What Makes a Better Minibinder for a PIN Domain-Containing Protein

The target is a PIN domain-containing protein from an unclassified Bacteroidota bacterium.

Target sequence: MKLLLDTQAFIWFSENDKSLSQKIKNEIEDTDNLIMVSIASLWEMTIKMGLGKLKLSCDIEKMIEKLYQNGFELLTILPDHLIKLSTLNLFHRNPFDRIIISQGLYENIRIISSDPIFDEYGVRRVWY

Starting binder sequence: SKEKIKLFARAFIKIVAEAYEDELTEEELEKLVKKMENLSEEDVKNNLLFGLKATEIYKESKQ

Modelled complex:
Amino acid sequence: MKLLLDTQAFIWFSENDKSLSQKIKNEIEDTDNLIMVSIASLWEMTIKMGLGKLKLSCDIEKMIEKLYQNGFELLTILPDHLIKLSTLNLFHRNPFDRIIISQGLYENIRIISSDPIFDEYGVRRVWY
Amino acid sequence: SKEKIKLFARAFIKIVAEAYEDELTEEELEKLVKKMENLSEEDVKNNLLFGLKATEIYKESKQ
Repeated sequence: MKLLLDTQAFIWFSENDKSLSQKIKNEIEDTDNLIMVSIASLWEMTIKMGLGKLKLSCDIEKMIEKLYQNGFELLTILPDHLIKLSTLNLFHRNPFDRIIISQGLYENIRIISSDPIFDEYGVRRVWY
Repeated sequence: SKEKIKLFARAFIKIVAEAYEDELTEEELEKLVKKMENLSEEDVKNNLLFGLKATEIYKESKQ
């Protein structure tokens, strides 16, 4: 099954944070699942670290290494994702979340996210 | 194509502006897009570097 992590889920997994339930962690580690992380997440992390709004145990280069070491796929932003983004209602102000949502809607991919605002956009959110 | 690069540049600069809680006029947006017009389709394919470039161009405009 294809599963797209939102930014926070990627961070929690990469830092072995207990905010991810063992059941979610098992889904991410299941080799039958293709786990994806959006370019939007790496971009968001870079901006927030530069602003002092996000503190990680390692830098962005190390986070990218962890992405590949875990066998995750990096999901690039395509023109159709941007077109989908332009049609979304503005239920919240995080533009990177809206990019991830547009990718999940366009690609028909489930999104692992703790944020129930994702449900307002009609994505198939996974959170236990 | 040049149209594809402009599509991505417009979208990415608007995203950066929103992340900094800013809203650009069309004139401001076009000025920043123009600074990205010489990037290649390979730069667009490398989304992260393209996004970081858009971020840098936006931040420089606010100095």

Every structure and binding effect here is computed by a structure prediction model that assesses the interface, and none is measured.

How does the starting binder, the initial baseline, respond to A19G+L52P? Binding is predicted to weaken greatly. In the baseline, A19 rests on target F96 and L52 on target T46, but this candidate has no reliable bound structure. Glycine and proline both tend to destabilize helices, which may explain the loss.

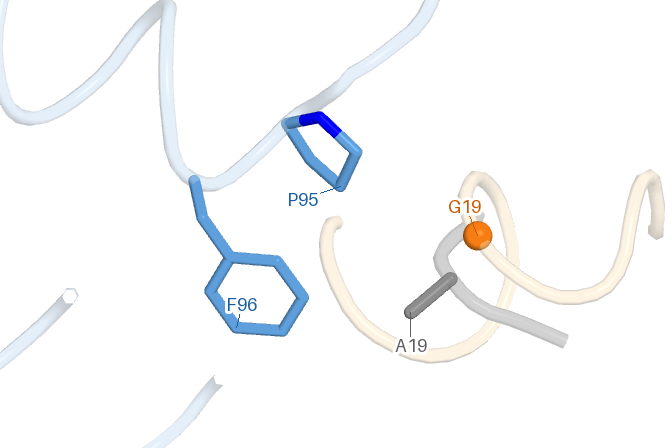
A19G beside target P95 and F96, with the old side chain gray, the new one orange and target residues blue. In every panel, a dashed line is a polar contact in that particular model; the discussion ignores those that don't recur across predictions.

What does F12V+E18W+K45H+T55V do? The predicted effect is strongly negative, and the binding mode becomes uncertain. The replacements remove the F12 ring from target W43 and I77, the E18 charge from target R98, and the T55 hydroxyl that hydrogen-bonds to target W43. K45 only grazed target T76. Their separate costs are unknown.

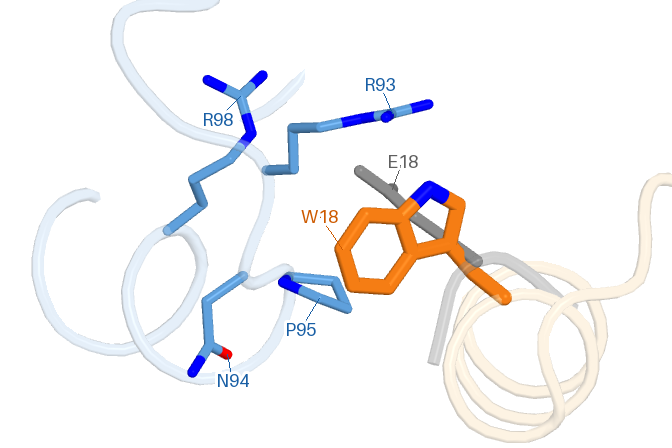
E18W with target R93, N94, P95 and R98.

What follows from F8L+F12M, both in helix 1? This candidate is predicted to bind far more weakly. F8 covered target I77, L78, P79 and L82, whereas leucine merely brushes I77 and L82. M12 keeps target W43 but loses I77. These aliphatic side chains apparently cannot cover the hydrophobic surface as the rings do.

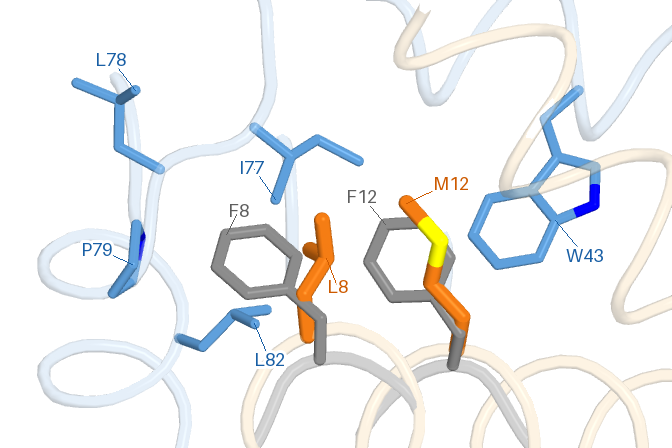
F8L+F12M with target W43, I77, L78, P79 and L82.

How does F8I+E18D+A19I+N47I fare? It is predicted to weaken binding severely, leaving no dependable placement. Besides altering helix 1 contacts, it removes N47, which lies against target I39, T76 and I77 and hydrogen-bonds to the I77 backbone. An isoleucine side chain cannot form that bond, though any of these replacements could contribute.

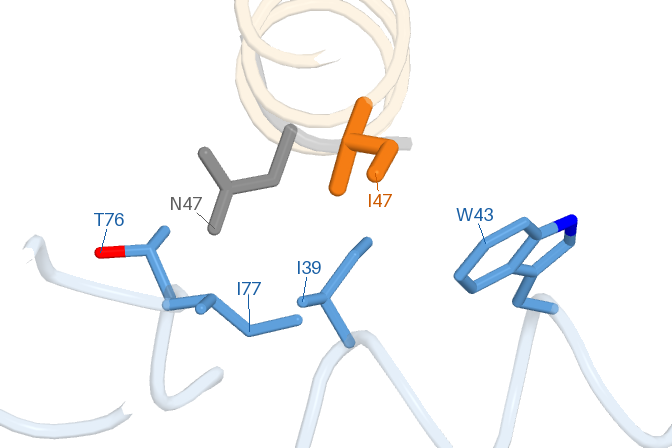
N47I with target I39, W43, T76 and I77.

What is the effect of E18D+L48G? Much weaker binding is predicted. D18 stays on target P95 and trades a salt bridge with target R98 for one with R93. L48 lay against target I39, L42 and W43, while glycine hardly reaches I39. The emptied hydrophobic site seems the likelier cause.

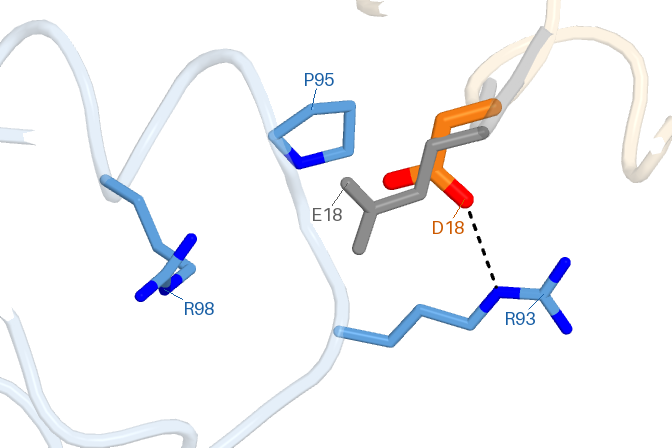
E18D with target R93, P95 and R98.

Where does L7D+F8Y leave the binder? Predicted binding is essentially unchanged, and the baseline stays. D7 gives up a faint contact with target P79. Y8 keeps target P79 and L82 and hydrogen-bonds to the target I77 backbone, suggesting that another aromatic ring can serve here. The salt bridge from binder E18 disappears, so it may be dispensable.

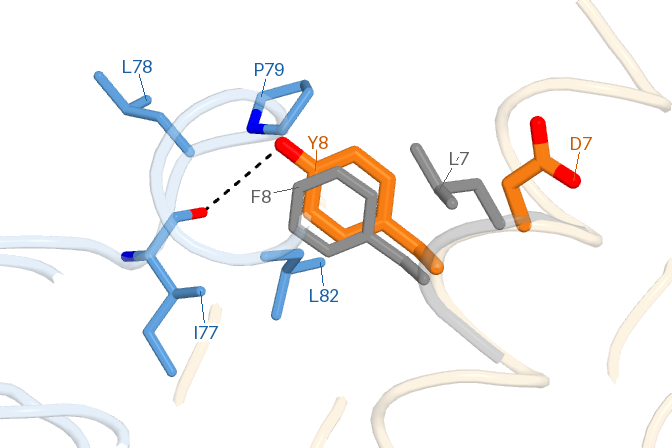
L7D+F8Y with target I77, L78, P79 and L82.

What happens with I15Y+N47A? The predicted effect is very negative, with no trustworthy complex. I15 sits among target W43, P95, F96 and I99, where tyrosine may be too bulky. Alanine also lacks the amide with which N47 binds the target backbone.

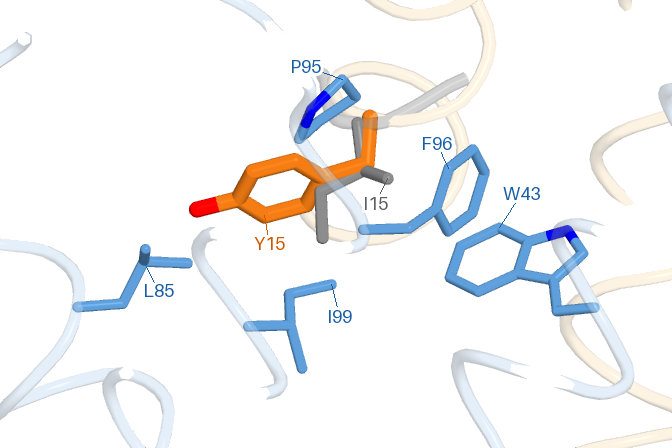
I15Y with target W43, L85, P95, F96 and I99.

How does E18I+N47I compare with the baseline? It is predicted to bind much more weakly and has no settled position on the target. Both replacements make a polar partner nonpolar, one facing target R98 and the other the target I77 backbone. Added hydrophobicity seems a poor substitute for those interactions.

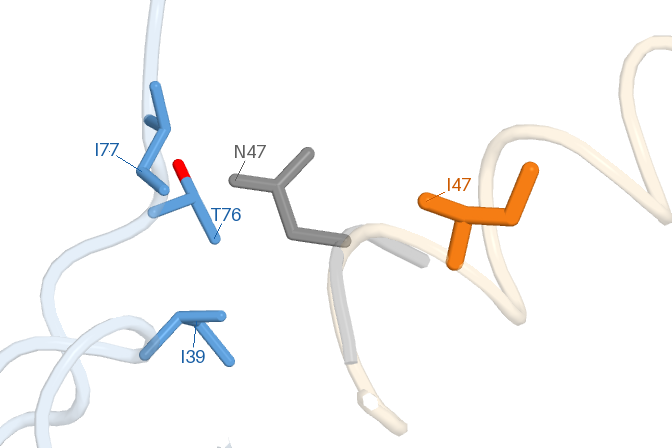
N47I, laid onto the baseline's pose, with target I39, T76 and I77.

What about E18K+L48V? Predicted binding weakens sharply, and the model cannot place the binder with confidence. Lysine could be repelled by target R98. Valine is shorter than leucine and less suited to a helix, so it may fill the site at target I39, L42 and W43 poorly.

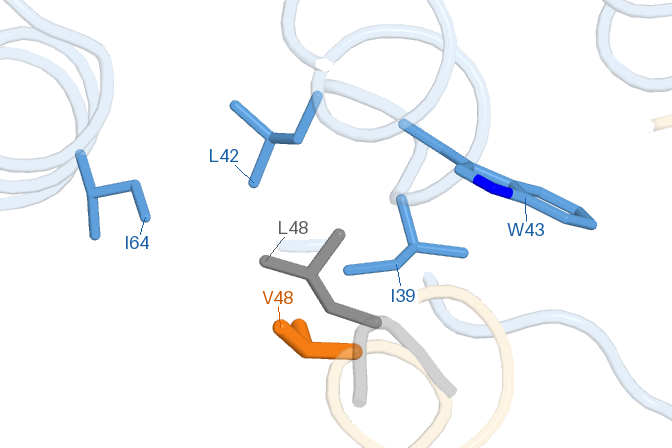
L48V with target I39, L42, W43 and I64.

What comes of K4I+L7H+A11F+K45R? The predicted effect is negative. Positions 4 and 7 lose their light touch on target P79, and R45 remains marginal at target T76. F11 extends beyond target L82, where alanine rested, to L85 and I99. The contacts do not clearly explain the decline, but a larger footprint evidently guarantees nothing.

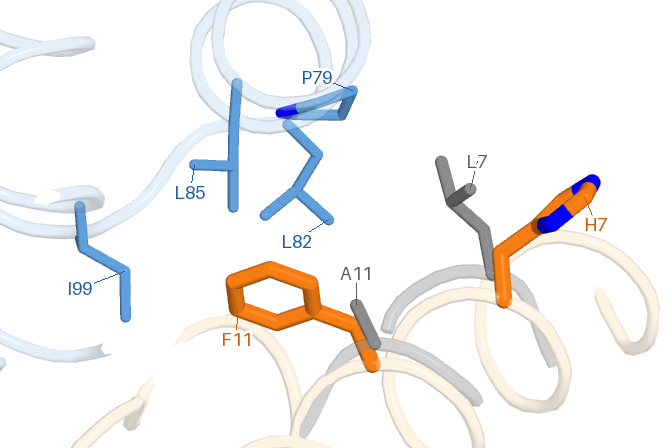
A11F+L7H with target P79, L82, L85 and I99.

How does N47G+L48F, in helix 4, perform? It is predicted to weaken binding. F48 preserves leucine's contacts with target I39, L42 and W43. G47, however, loses target T76 and I77, including the backbone hydrogen bond, and scarcely meets I39, making it the more plausible cause.

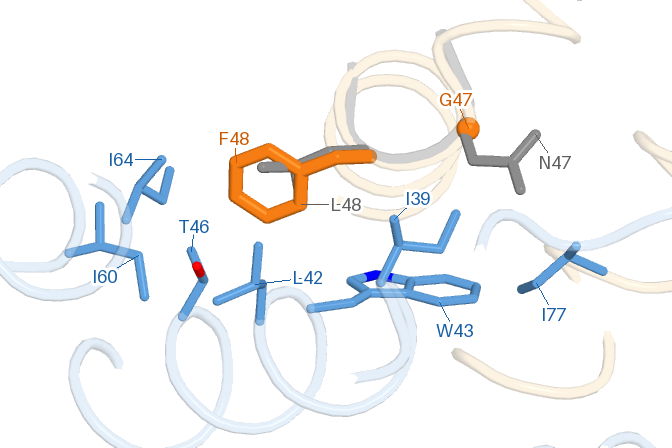
N47G+L48F with target I39, L42, W43, T46, I60, I64 and I77.

What does L7M+Y20I+L48Y+L52K bring? The candidate is predicted to bind more weakly. M7 gains packing on target P79, L82 and I83, and Y48 adds a hydrogen bond to target T46. But I20 loses tyrosine's contact with target I47 and only skims target L51, K52 leaves target T46, and binder T55 leaves target I47. Losses along this target helix may outweigh the gains.

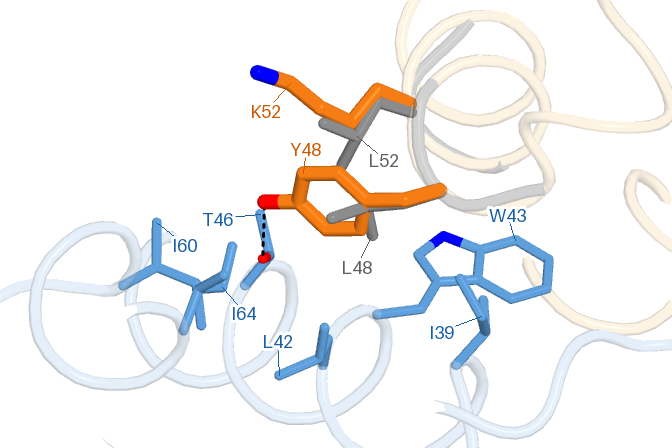
L48Y+L52K with target I39, L42, W43, T46, I60 and I64.

What is the result of I15T+G51A? The pair is predicted to strengthen binding and becomes the baseline. T15 retains target W43, P95 and F96. G51 made a backbone hydrogen bond to target W43, whereas A51 packs a methyl group against it. That packing and alanine's preference for helices could explain the gain, although neither replacement is tested alone.

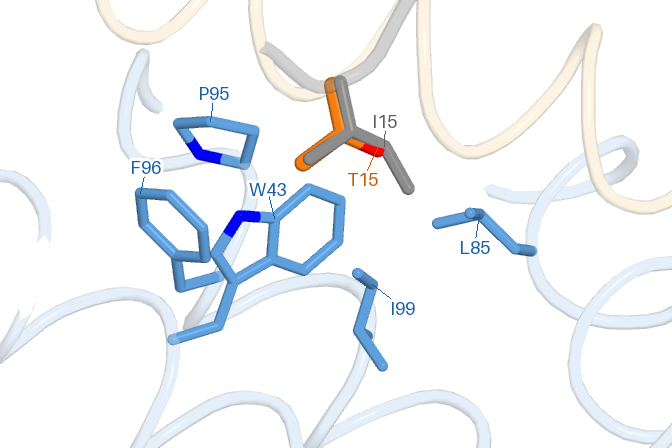
I15T with target W43, L85, P95, F96 and I99.

How does this baseline respond to L7F+F12K? The predicted effect is heavily negative, and no convincing complex emerges. L7 lay against target P79, and phenylalanine keeps that position hydrophobic. F12 covered target W43, I77 and L82, so replacing it with a charged side chain is probably the greater problem.

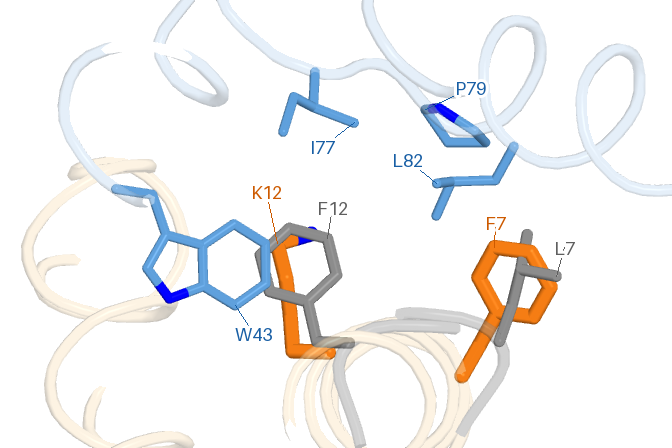
L7F+F12K with target W43, I77, P79 and L82.

What does F8L+T55L do? It is predicted to weaken binding greatly, with the binder's placement unresolved. The candidate gives up both the ring over target I77, L78, P79 and L82 and the hydroxyl bonded to target W43. Either loss could be responsible.

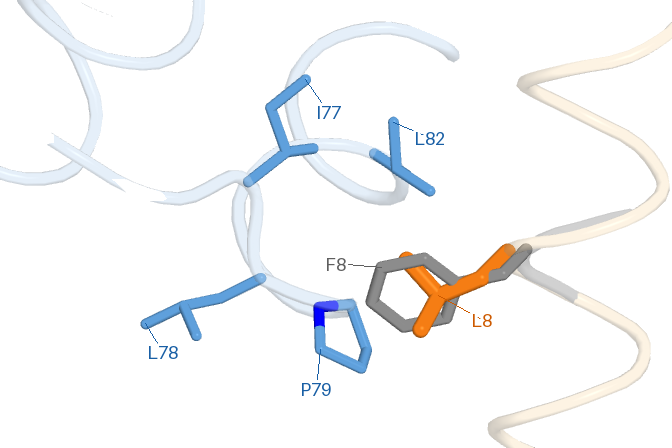
F8L with target I77, L78, P79 and L82.

How does V16A+E21D fare? This candidate is predicted to bind more tightly, so both replacements join the baseline. Loop residue E21 had no lasting target contact, but D21 forms a salt bridge with target R93. A16 touches target W43 less than valine did, while binder L48 regains packing there. The new charge pair, a better fit around W43, or both may help.

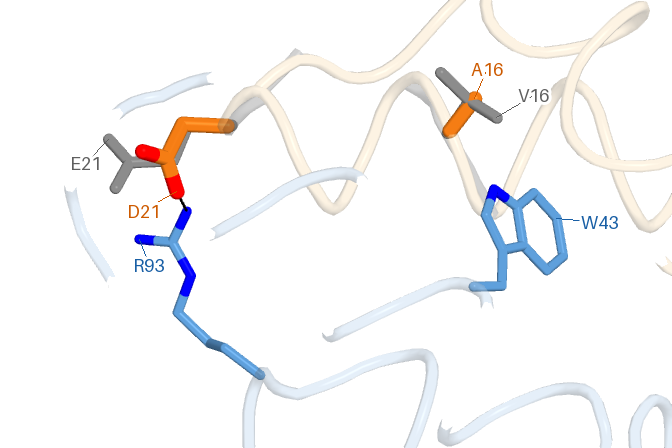
V16A+E21D with target W43 and R93.

What follows from K4L+L7F+T15I+L39F? The predicted effect is positive, and the whole set is carried forward. F7 covers target P79 and L82 as leucine did, L4 contacts P79 less than lysine did, and binder loop position 39 still has no stable target contact. The restored I15 packs on target W43 and I99 but no longer on P95 or F96. Binder L48 recovers target I39, and E18 loses its salt bridge. These shifts offer no clear explanation, though the gain suggests that threonine at 15 is unnecessary.

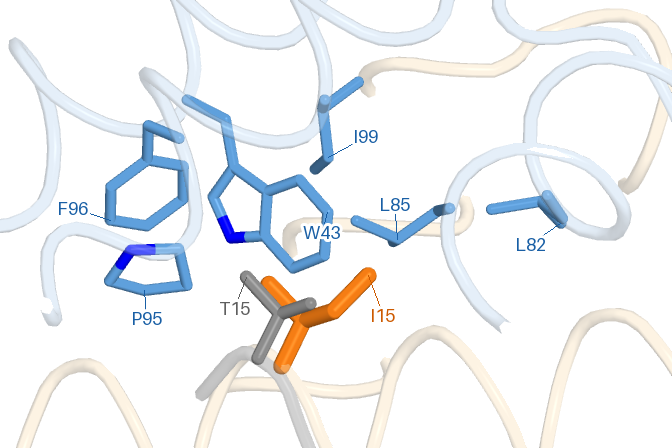
T15I with target W43, L82, L85, P95, F96 and I99.

What happens with F8M+N47I? Far weaker binding is predicted, and the binder shifts on the target. M8 keeps none of phenylalanine's contacts. The new isoleucine packs on target I39, W43 and I77 but lacks the backbone hydrogen bond. Together, the original residues probably help fix the binder's orientation.

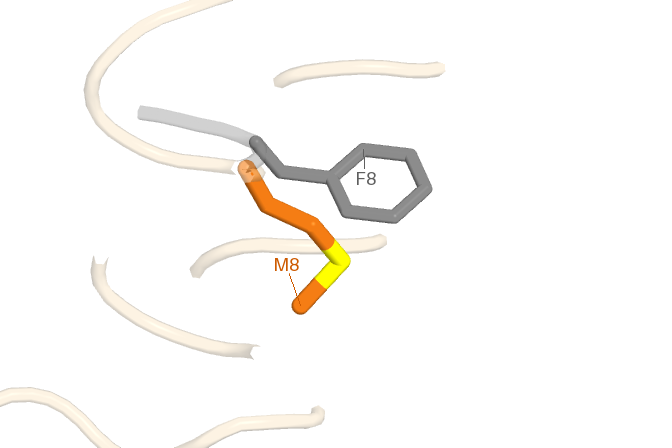
F8M, with the old binder laid onto the new pose and no target residue near enough to be drawn.

The best design overall is the baseline carrying K4L+L7F+V16A+E21D+L39F+G51A. It has a confidently modelled interface and is predicted to bind far more tightly than the starting binder.

Final binder sequence: SKELIKFFARAFIKIAAEAYDDELTEEELEKLVKKMENFSEEDVKNNLLFALKATEIYKESKQ

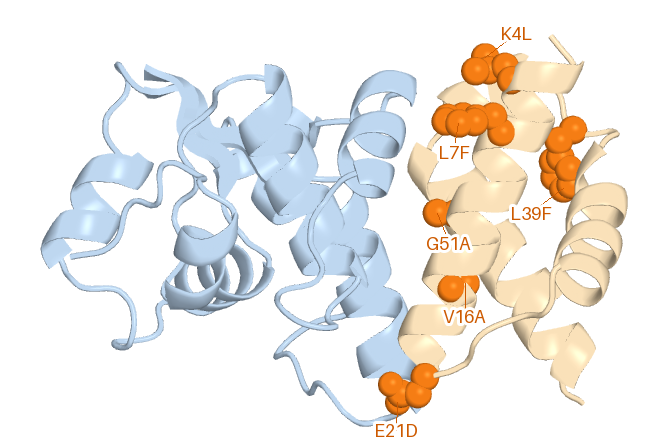
The whole final complex, with the target pale blue, the binder pale orange and side chains that differ from the start as orange spheres.

For this target, the predictions favor hydrophobic faces on binder helices 1 and 4, supported by well-placed hydrogen bonds. In helix 1, they favor aromatic rings at 8 and 12 over target I77, P79, L82 and W43, a hydrophobic residue at 7, and a compact one such as isoleucine at 15. Alanine suits 11 and 19, and Y20 covers target I47 and L51. In helix 4, they favor N47 for the target I77 backbone, L48 for target I39, L42 and W43, L52 for target T46, and T55 for its hydrogen bond to W43. Alanines at 16 and 51 and aspartate at 21 accompany predicted gains. E18 is worth keeping, although its salt bridge appears optional.

The predictions disfavor losing the rings at 8 or 12, replacing N47 or T55 with nonpolar residues, shrinking L48, and adding glycine or proline to the contact helices. Because every candidate combines replacements, these preferences for individual positions remain inferences.